Engineer: The target is a YhcG N-terminal domain-containing protein from Bacteroidota.

Target sequence: MQLNQSIISDIKSIIAQSKDRAIRAVDHQRTLMYWHIGKRIFEEEQEGKDRADYGKYLIKYLSEQLQPEFGSGFSARQLNWYRQFFRTFPIVSALRTQLSWTQYKLLLSFDSEGKKMTNNRLIKRIKEGVKKLKSE

Starting minibinder: MSLLEKLLSIYKSILEKYENGTAEEVRKEMSKFLKVAREFVEEAKKAPEEEKKVVSELTVFPPLLFASAMDLLREAEEREEQ

Structure prediction before any mutation:
Amino acid sequence: MQLNQSIISDIKSIIAQSKDRAIRAVDHQRTLMYWHIGKRIFEEEQEGKDRADYGKYLIKYLSEQLQPEFGSGFSARQLNWYRQFFRTFPIVSALRTQLSWTQYKLLLSFDSEGKKMTNNRLIKRIKEGVKKLKSE
Amino acid sequence: MSLLEKLLSIYKSILEKYENGTAEEVRKEMSKFLKVAREFVEEAKKAPEEEKKVVSELTVFPPLLFASAMDLLREAEEREEQ
């Protein structure tokens, strides 16, 4: 009996879309958190910039204070990546307030197989966008 | 190869090293990613007025990819510290 295949498919789609949206919302907030941590480290580093090694001591100190409570995301190496993240991308407005519908559509892939497939779809859609940019 | 295509290529290498390589190899690819990303940001600032909207729509992806890479690196480092 095939009576309910359409409704079953619809419900599966709703579940997966809701899961995908939740994953993207968490990814977005995580990215903003890393950026803000990097920004705050950079600002503190600027206040001590007359010392050659201040940034190294600052990051080591922060890791010692934060890692026992918050875990491996706060190793000295990871904190240095957050600082480099902010320095590389000091304007984050597109991550917070300016994601266009087109950008959201690029991220709205539906896939029940998880994080690895989502990353591959993101790469594919970025390539499509680059190709479109070149042809214009 | 455009700078964005270079970034995508490096990100695919990060994924490959995360799956099949070491945390050190992931770190090396992430350093390459940042070098190219800095160049991408500078070139994006130079975009002609008629291209600024399209360019700004593409500038969101490198930070998202790098944030993902930082998560992958943390996972790789944790696997090696067991």

Analyst: Every structure and outcome here comes from a prediction model, and no binding has been measured.

Engineer: What does P63A do in the binder's third helix?

Analyst: Predicted affinity is lower, so the starting design remains the baseline. The proline nestles against target F85, F89 and L95, whereas the mutant cannot be placed reliably. Alanine probably fills that hydrophobic patch less well.

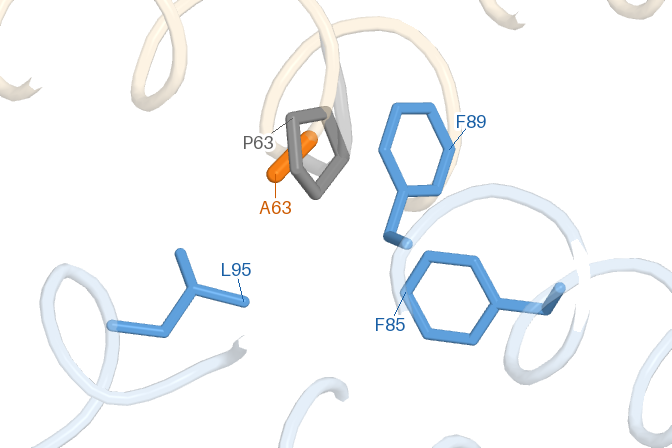
P63A is overlaid on the earlier pose, with the old side chain gray, the new one orange, and target F85, F89 and L95 blue. Here and below, any dashes link polar atoms that lie close in one sampled model; the text goes by what most predictions agree on, which may be fewer bonds.

Engineer: What about L58Q with M70Y, in the same helix?

Analyst: The pair is strongly disfavored by the calculation. Binder L58 touches target G129 and L133, while M70 lies among target Y34, W81, Y82 and F85. The mutant has no dependable pose. Rigid tyrosine may not fit where flexible methionine does, but this mutant cannot separate the two mutations.

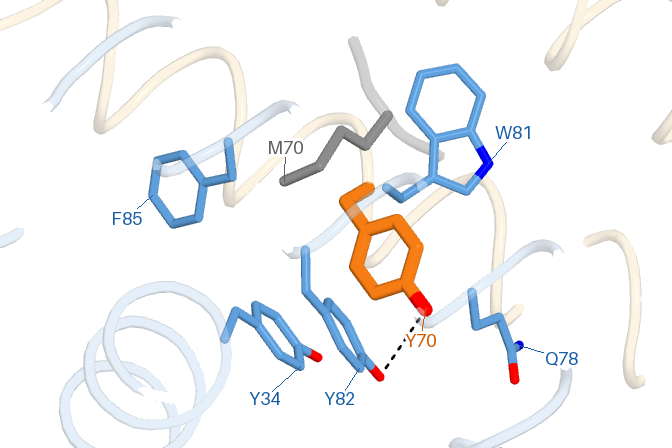
M70Y is shown with target Y34, W81, Y82 and F85.

Engineer: And L8D, in the first helix?

Analyst: It is expected to reduce affinity. Leucine meets target I123, I126 and K127, and with aspartate the binder's placement becomes uncertain. A charge may be costly on that largely nonpolar surface.

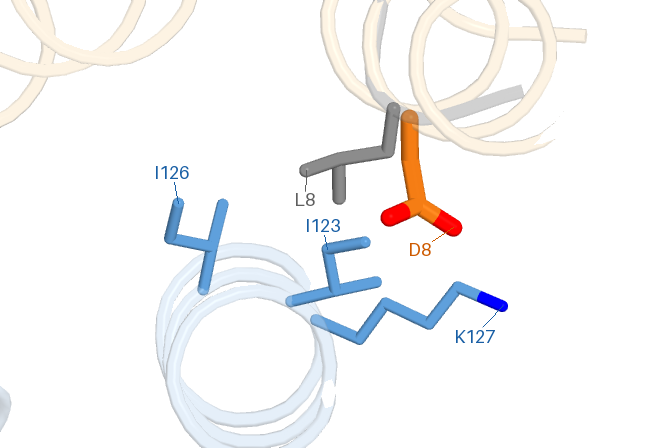
L8D is overlaid on the earlier pose beside target I123, I126 and K127.

Engineer: How does L58Q fare alone?

Analyst: Predicted affinity is higher, and this becomes the baseline. Glutamine gives up leucine's contacts with target G129 and L133 without finding a lasting partner. The binder shifts, separating its L4 from target V130 and its L8 from target I123 and I126. Those losses don't explain the gain, but the result points to M70Y as the problem in the earlier pair.

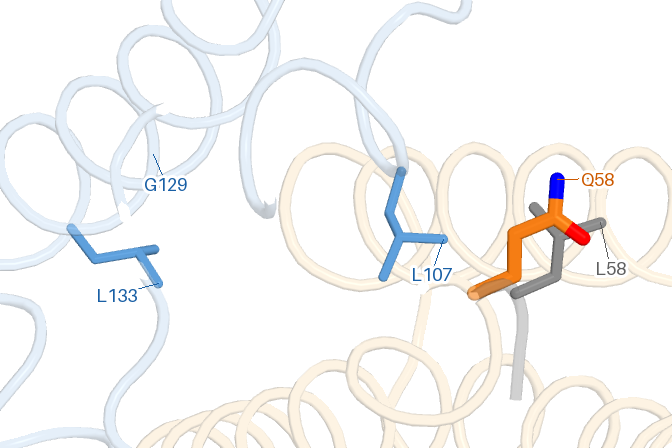
L58Q appears with target L107, G129 and L133.

Engineer: What happens with R27P and M30L in the second helix?

Analyst: That mutant is expected to be a weaker binder. Binder R27 rests against target R77 and W81, despite sharing the former's charge, while proline only grazes them. Leucine retains methionine's contact with target W81, and the pose shifts. Proline could cost packing or strain the helix, though neither mutation is tested alone.

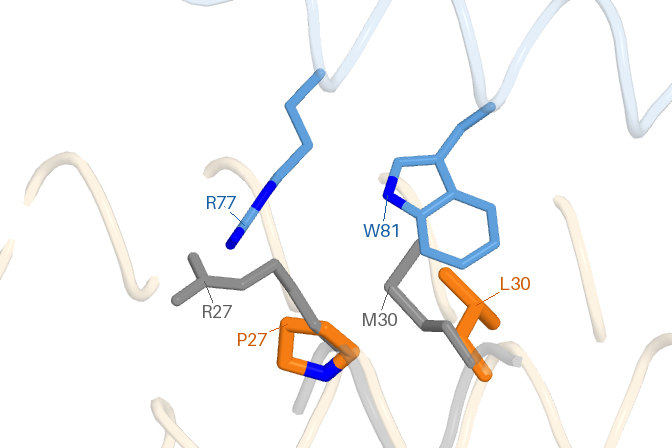
R27P and M30L are drawn with target R77 and W81.

Engineer: And A67W, in the third helix?

Analyst: Predicted affinity is far lower. Alanine sits against target T31 and Y34, and tryptophan leaves no trustworthy arrangement. There is probably too little room for its large rings.

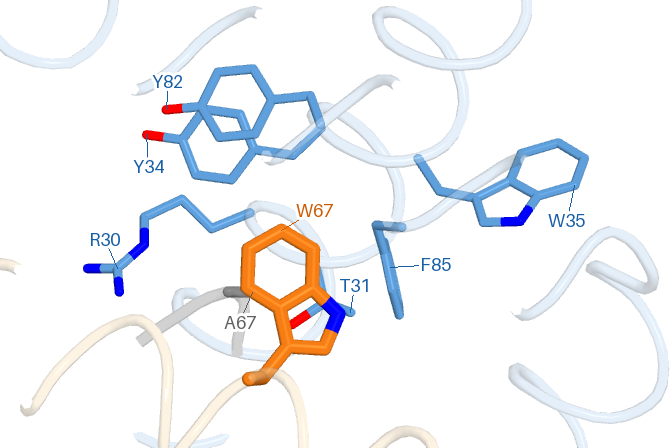
A67W is shown with target R30, T31, Y34 and W35.

Engineer: What does F61I do?

Analyst: Predicted affinity is essentially unchanged, and the baseline keeps F61. The ring contacts target L99, Q103 and L107, while isoleucine makes no persistent contact. That suggests the ring's packing contributes little overall.

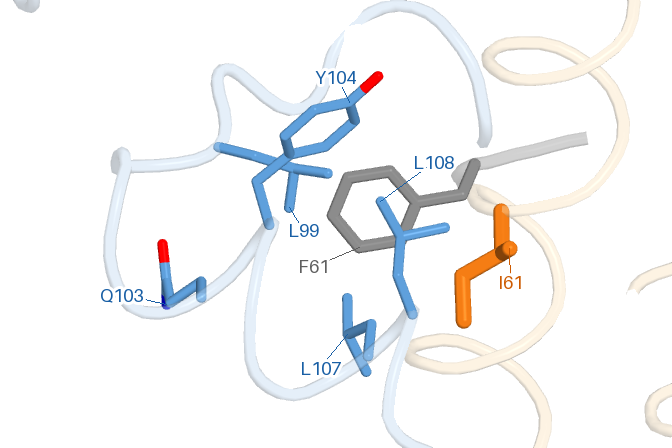
F61I appears with target L99, Q103 and L107.

Engineer: How about F66V?

Analyst: The calculation strongly disfavors it. Phenylalanine lies against target W81 and F85, and the valine mutant has no reliable placement. Valine is probably too short to reach those rings, and it also suits helices less well.

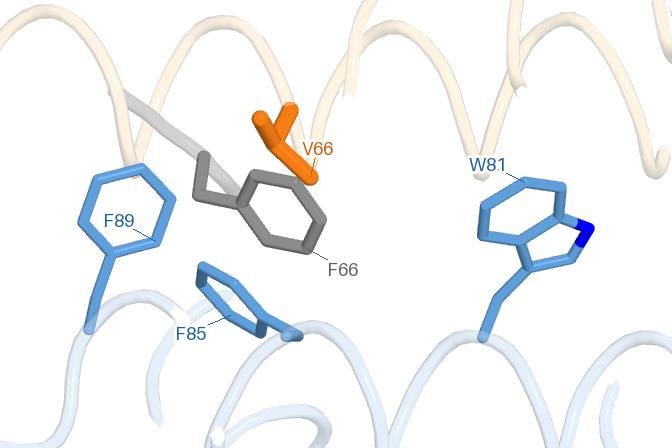
F66V is drawn with target W81, F85 and F89.

Engineer: What about F61E together with P63K?

Analyst: This is expected to be a much weaker binder. The original residues meet target L99, Q103 and L107, and target F85, F89 and L95, respectively. The mutant's pose is unresolved. Placing charges against mostly hydrophobic surfaces is a plausible cost, but each mutation's share is unknown.

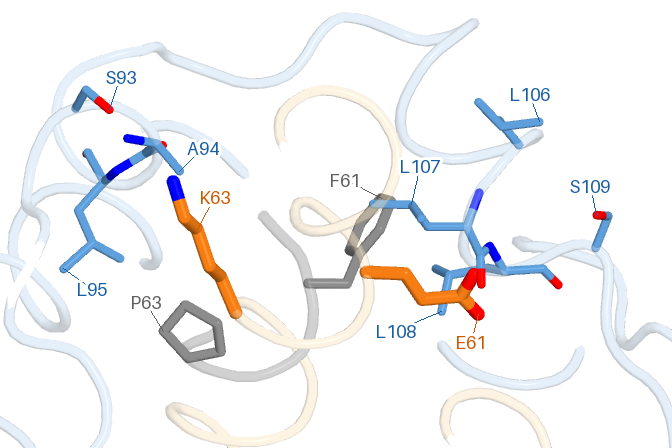
F61E and P63K are overlaid on the earlier pose near target A94, L95, L106 and L107.

Engineer: And A37F, in the second helix?

Analyst: It is expected to reduce affinity sharply. Alanine touches target F89, and with phenylalanine the model cannot settle on a pose. Although two aromatic rings can pack well, this spot seems to have space only for something small.

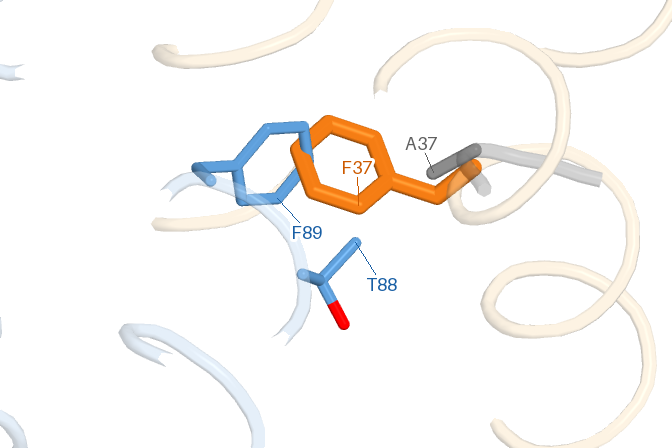
A37F is overlaid on the earlier pose beside target T88 and F89.

Engineer: What does S68N do in the third helix?

Analyst: It is favored by the calculation and joins L58Q in the baseline. Serine just brushes target R30 and I126, and asparagine is similarly peripheral to target R30, L108 and L122. Such faint contacts don't account for the gain.

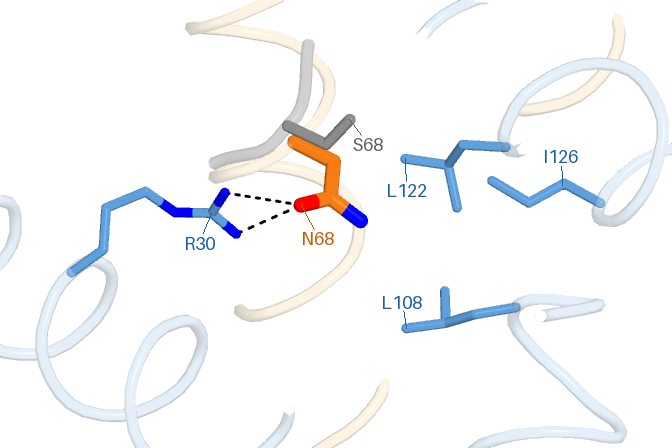
S68N is shown with target R30, L108, L122 and I126.

Engineer: How does P63M fare?

Analyst: Predicted affinity is much lower. Methionine keeps proline's contacts with target F89 and L95 but loses F85. The binder shifts, and although its F61 reaches target I126, its M70 loses a backbone hydrogen bond with target Q78. Binder D71 and R74 also stop packing against target Y34 and S72, respectively. Together with P63A, this suggests that proline's compact shape matters beyond being nonpolar.

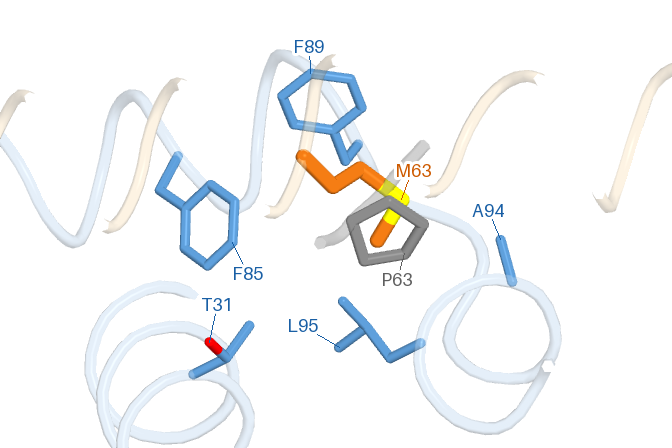
P63M appears with target F85, F89 and L95.

Engineer: What about Y11L in the first helix with E77Y in the third?

Analyst: The calculation heavily disfavors the pair. Binder Y11 has no consistent partner in the baseline, while binder E77 forms a salt bridge with target R77. The mutant cannot be positioned with confidence. Losing that charge pair may matter, but an effect of Y11L cannot be excluded.

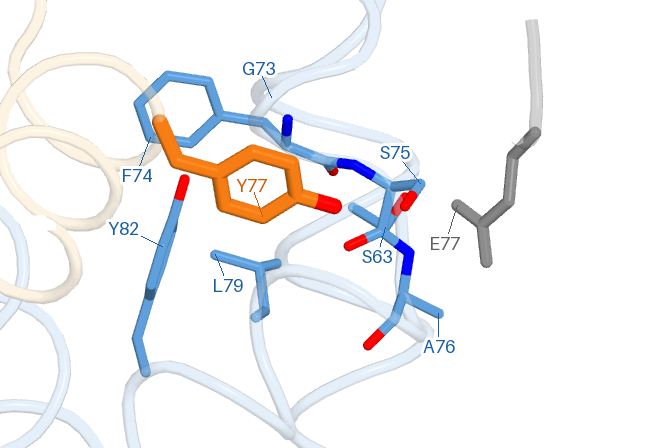
E77Y is overlaid on the earlier pose near target G73, F74, S75 and A76.

Engineer: And L65E, in the third helix?

Analyst: It is expected to give a weaker binder. Leucine has no regular target contact, whereas glutamate ends up near target E113 in a different pose. Repulsion between the two acids may contribute.

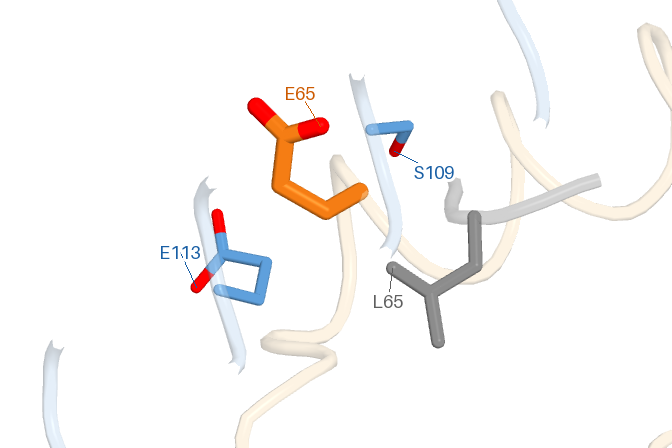
L65E is shown with target S109 and E113, with the old binder overlaid on the new pose.

Engineer: What happens with P62V and E77A?

Analyst: Predicted affinity is far lower. Binder P62 leans on target F89 and binder E77 pairs with target R77, but the mutant has no credible pose. Both mutants that remove this salt bridge fare badly, which suggests it matters, although each carries a second mutation.

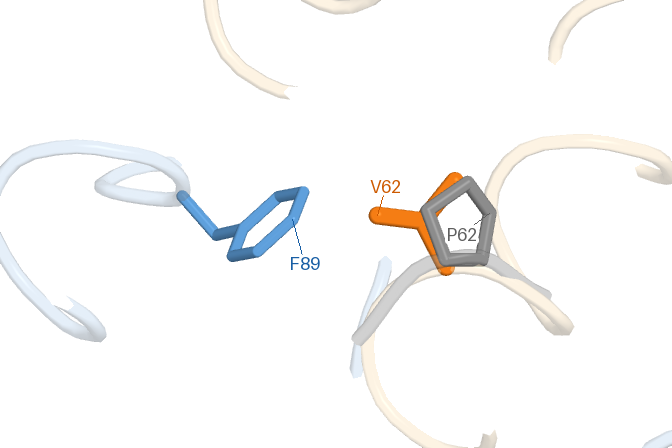
P62V is overlaid on the earlier pose beside target F89.

Engineer: How about V60A with L64S?

Analyst: Together they are expected to enhance affinity, and both enter the baseline. Valine touches target A94 and T97, and alanine keeps only T97. Leucine touches target T31 and L99, and serine keeps only L99. Meanwhile, binder E57 gains a backbone hydrogen bond with target Q103. Smaller side chains may let the third helix seat better, but neither mutation can take the credit alone.

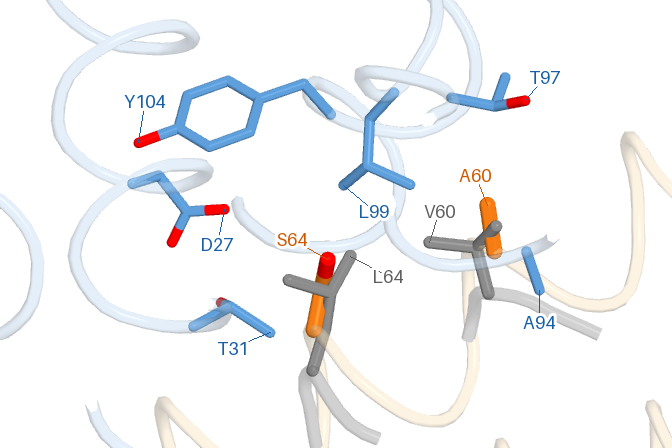
V60A and L64S are drawn with target T31, A94, T97 and L99.

Engineer: What does E57K do?

Analyst: It is disfavored by the calculation. The backbone hydrogen bond with target Q103 disappears, and lysine finds no stable partner. Binder R38 gains a hydrogen bond to target Q84 and binder R74 meets target Q78, but binder R27 leaves target W81 and binder M70 loses its bond with target Q78. Since the lost bonds involve backbone, the effect may be indirect.

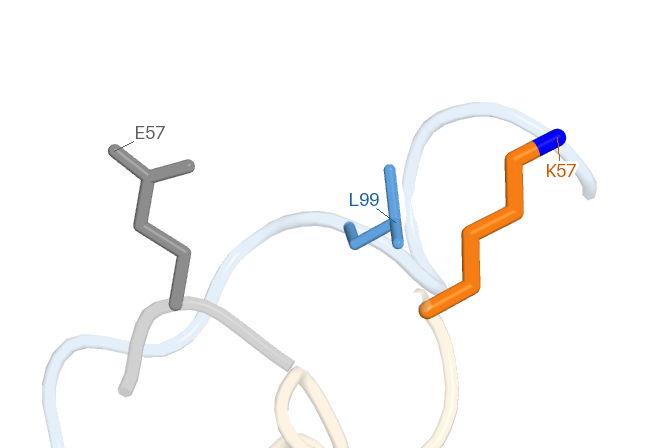
E57K is shown with target L99, with the old binder overlaid on the new pose.

Engineer: And N68E?

Analyst: Predicted affinity is lower. Asparagine skims target R30, L107 and L122, while glutamate holds no lasting contact. The pose shifts, separating binder Y18 from target R121 and binder S64 from target L99, and breaking the bond between binder E57 and target Q103. Neutral asparagine may simply preserve the seating better.

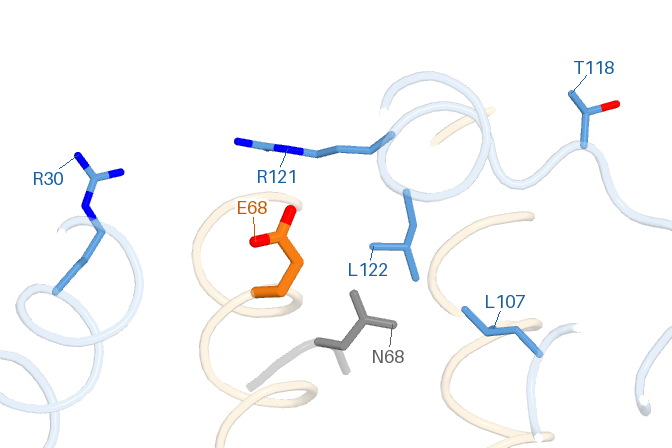
N68E appears with target R30, L107, R121 and L122.

Engineer: What about E75I, further along that helix?

Analyst: It is expected to reduce affinity greatly. Glutamate forms salt bridges with target R121 and R125, and isoleucine engages neither. In the shifted pose, binder R38 gains a hydrogen bond to target Q84, but binder Y18, R27 and D71 lose packing against target R121, W81 and R125, respectively. The acid probably anchors the helix to this basic patch.

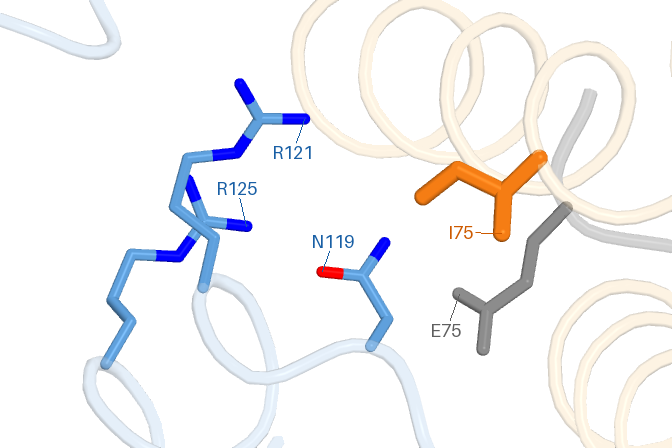
E75I is drawn with target N119, R121 and R125.

Engineer: Which design comes out best overall?

Analyst: The one carrying L58Q, V60A, L64S and S68N. Its predicted affinity is far higher than the starting design's, and its interface is modelled with confidence.

Final sequence: MSLLEKLLSIYKSILEKYENGTAEEVRKEMSKFLKVAREFVEEAKKAPEEEKKVVSEQTAFPPSLFANAMDLLREAEEREEQ

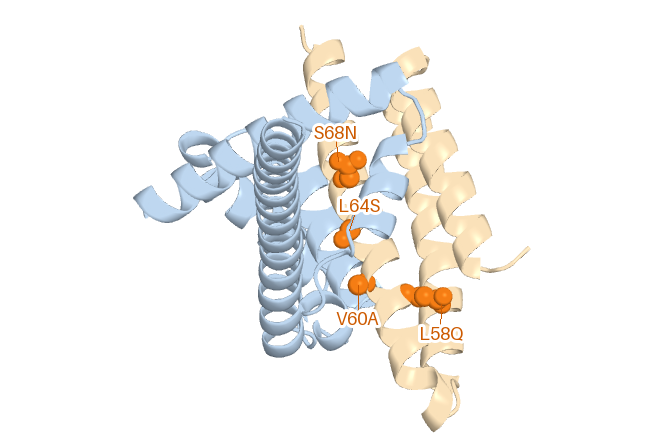
The final complex shows the target in pale blue and the binder in pale orange, with the mutated side chains as orange spheres.

Engineer: What does this target want from a binder?

Analyst: The predictions favor a closely fitted nonpolar face against target Y34, W81, F85 and F89. On the binder, that means proline at 63, a large aromatic at 66, small alanines at 37 and 67, and probably flexible methionine at 70. Beside this core, they favor acids facing arginines, most clearly binder E75 with target R121 and R125. Binder E77 probably helps through target R77, while binder D71 pairs with target R30 and R125 but is untested.

Elsewhere on the binder, they favor glutamate at 57, neutral amides at 58 and 68, and alanine at 60 combined with serine at 64, so more hydrophobic contact is not always preferred. They disfavor enlarging the core alanines, shrinking F66, replacing P63, removing the charge at 75, and introducing acids at 8, 65 or 68.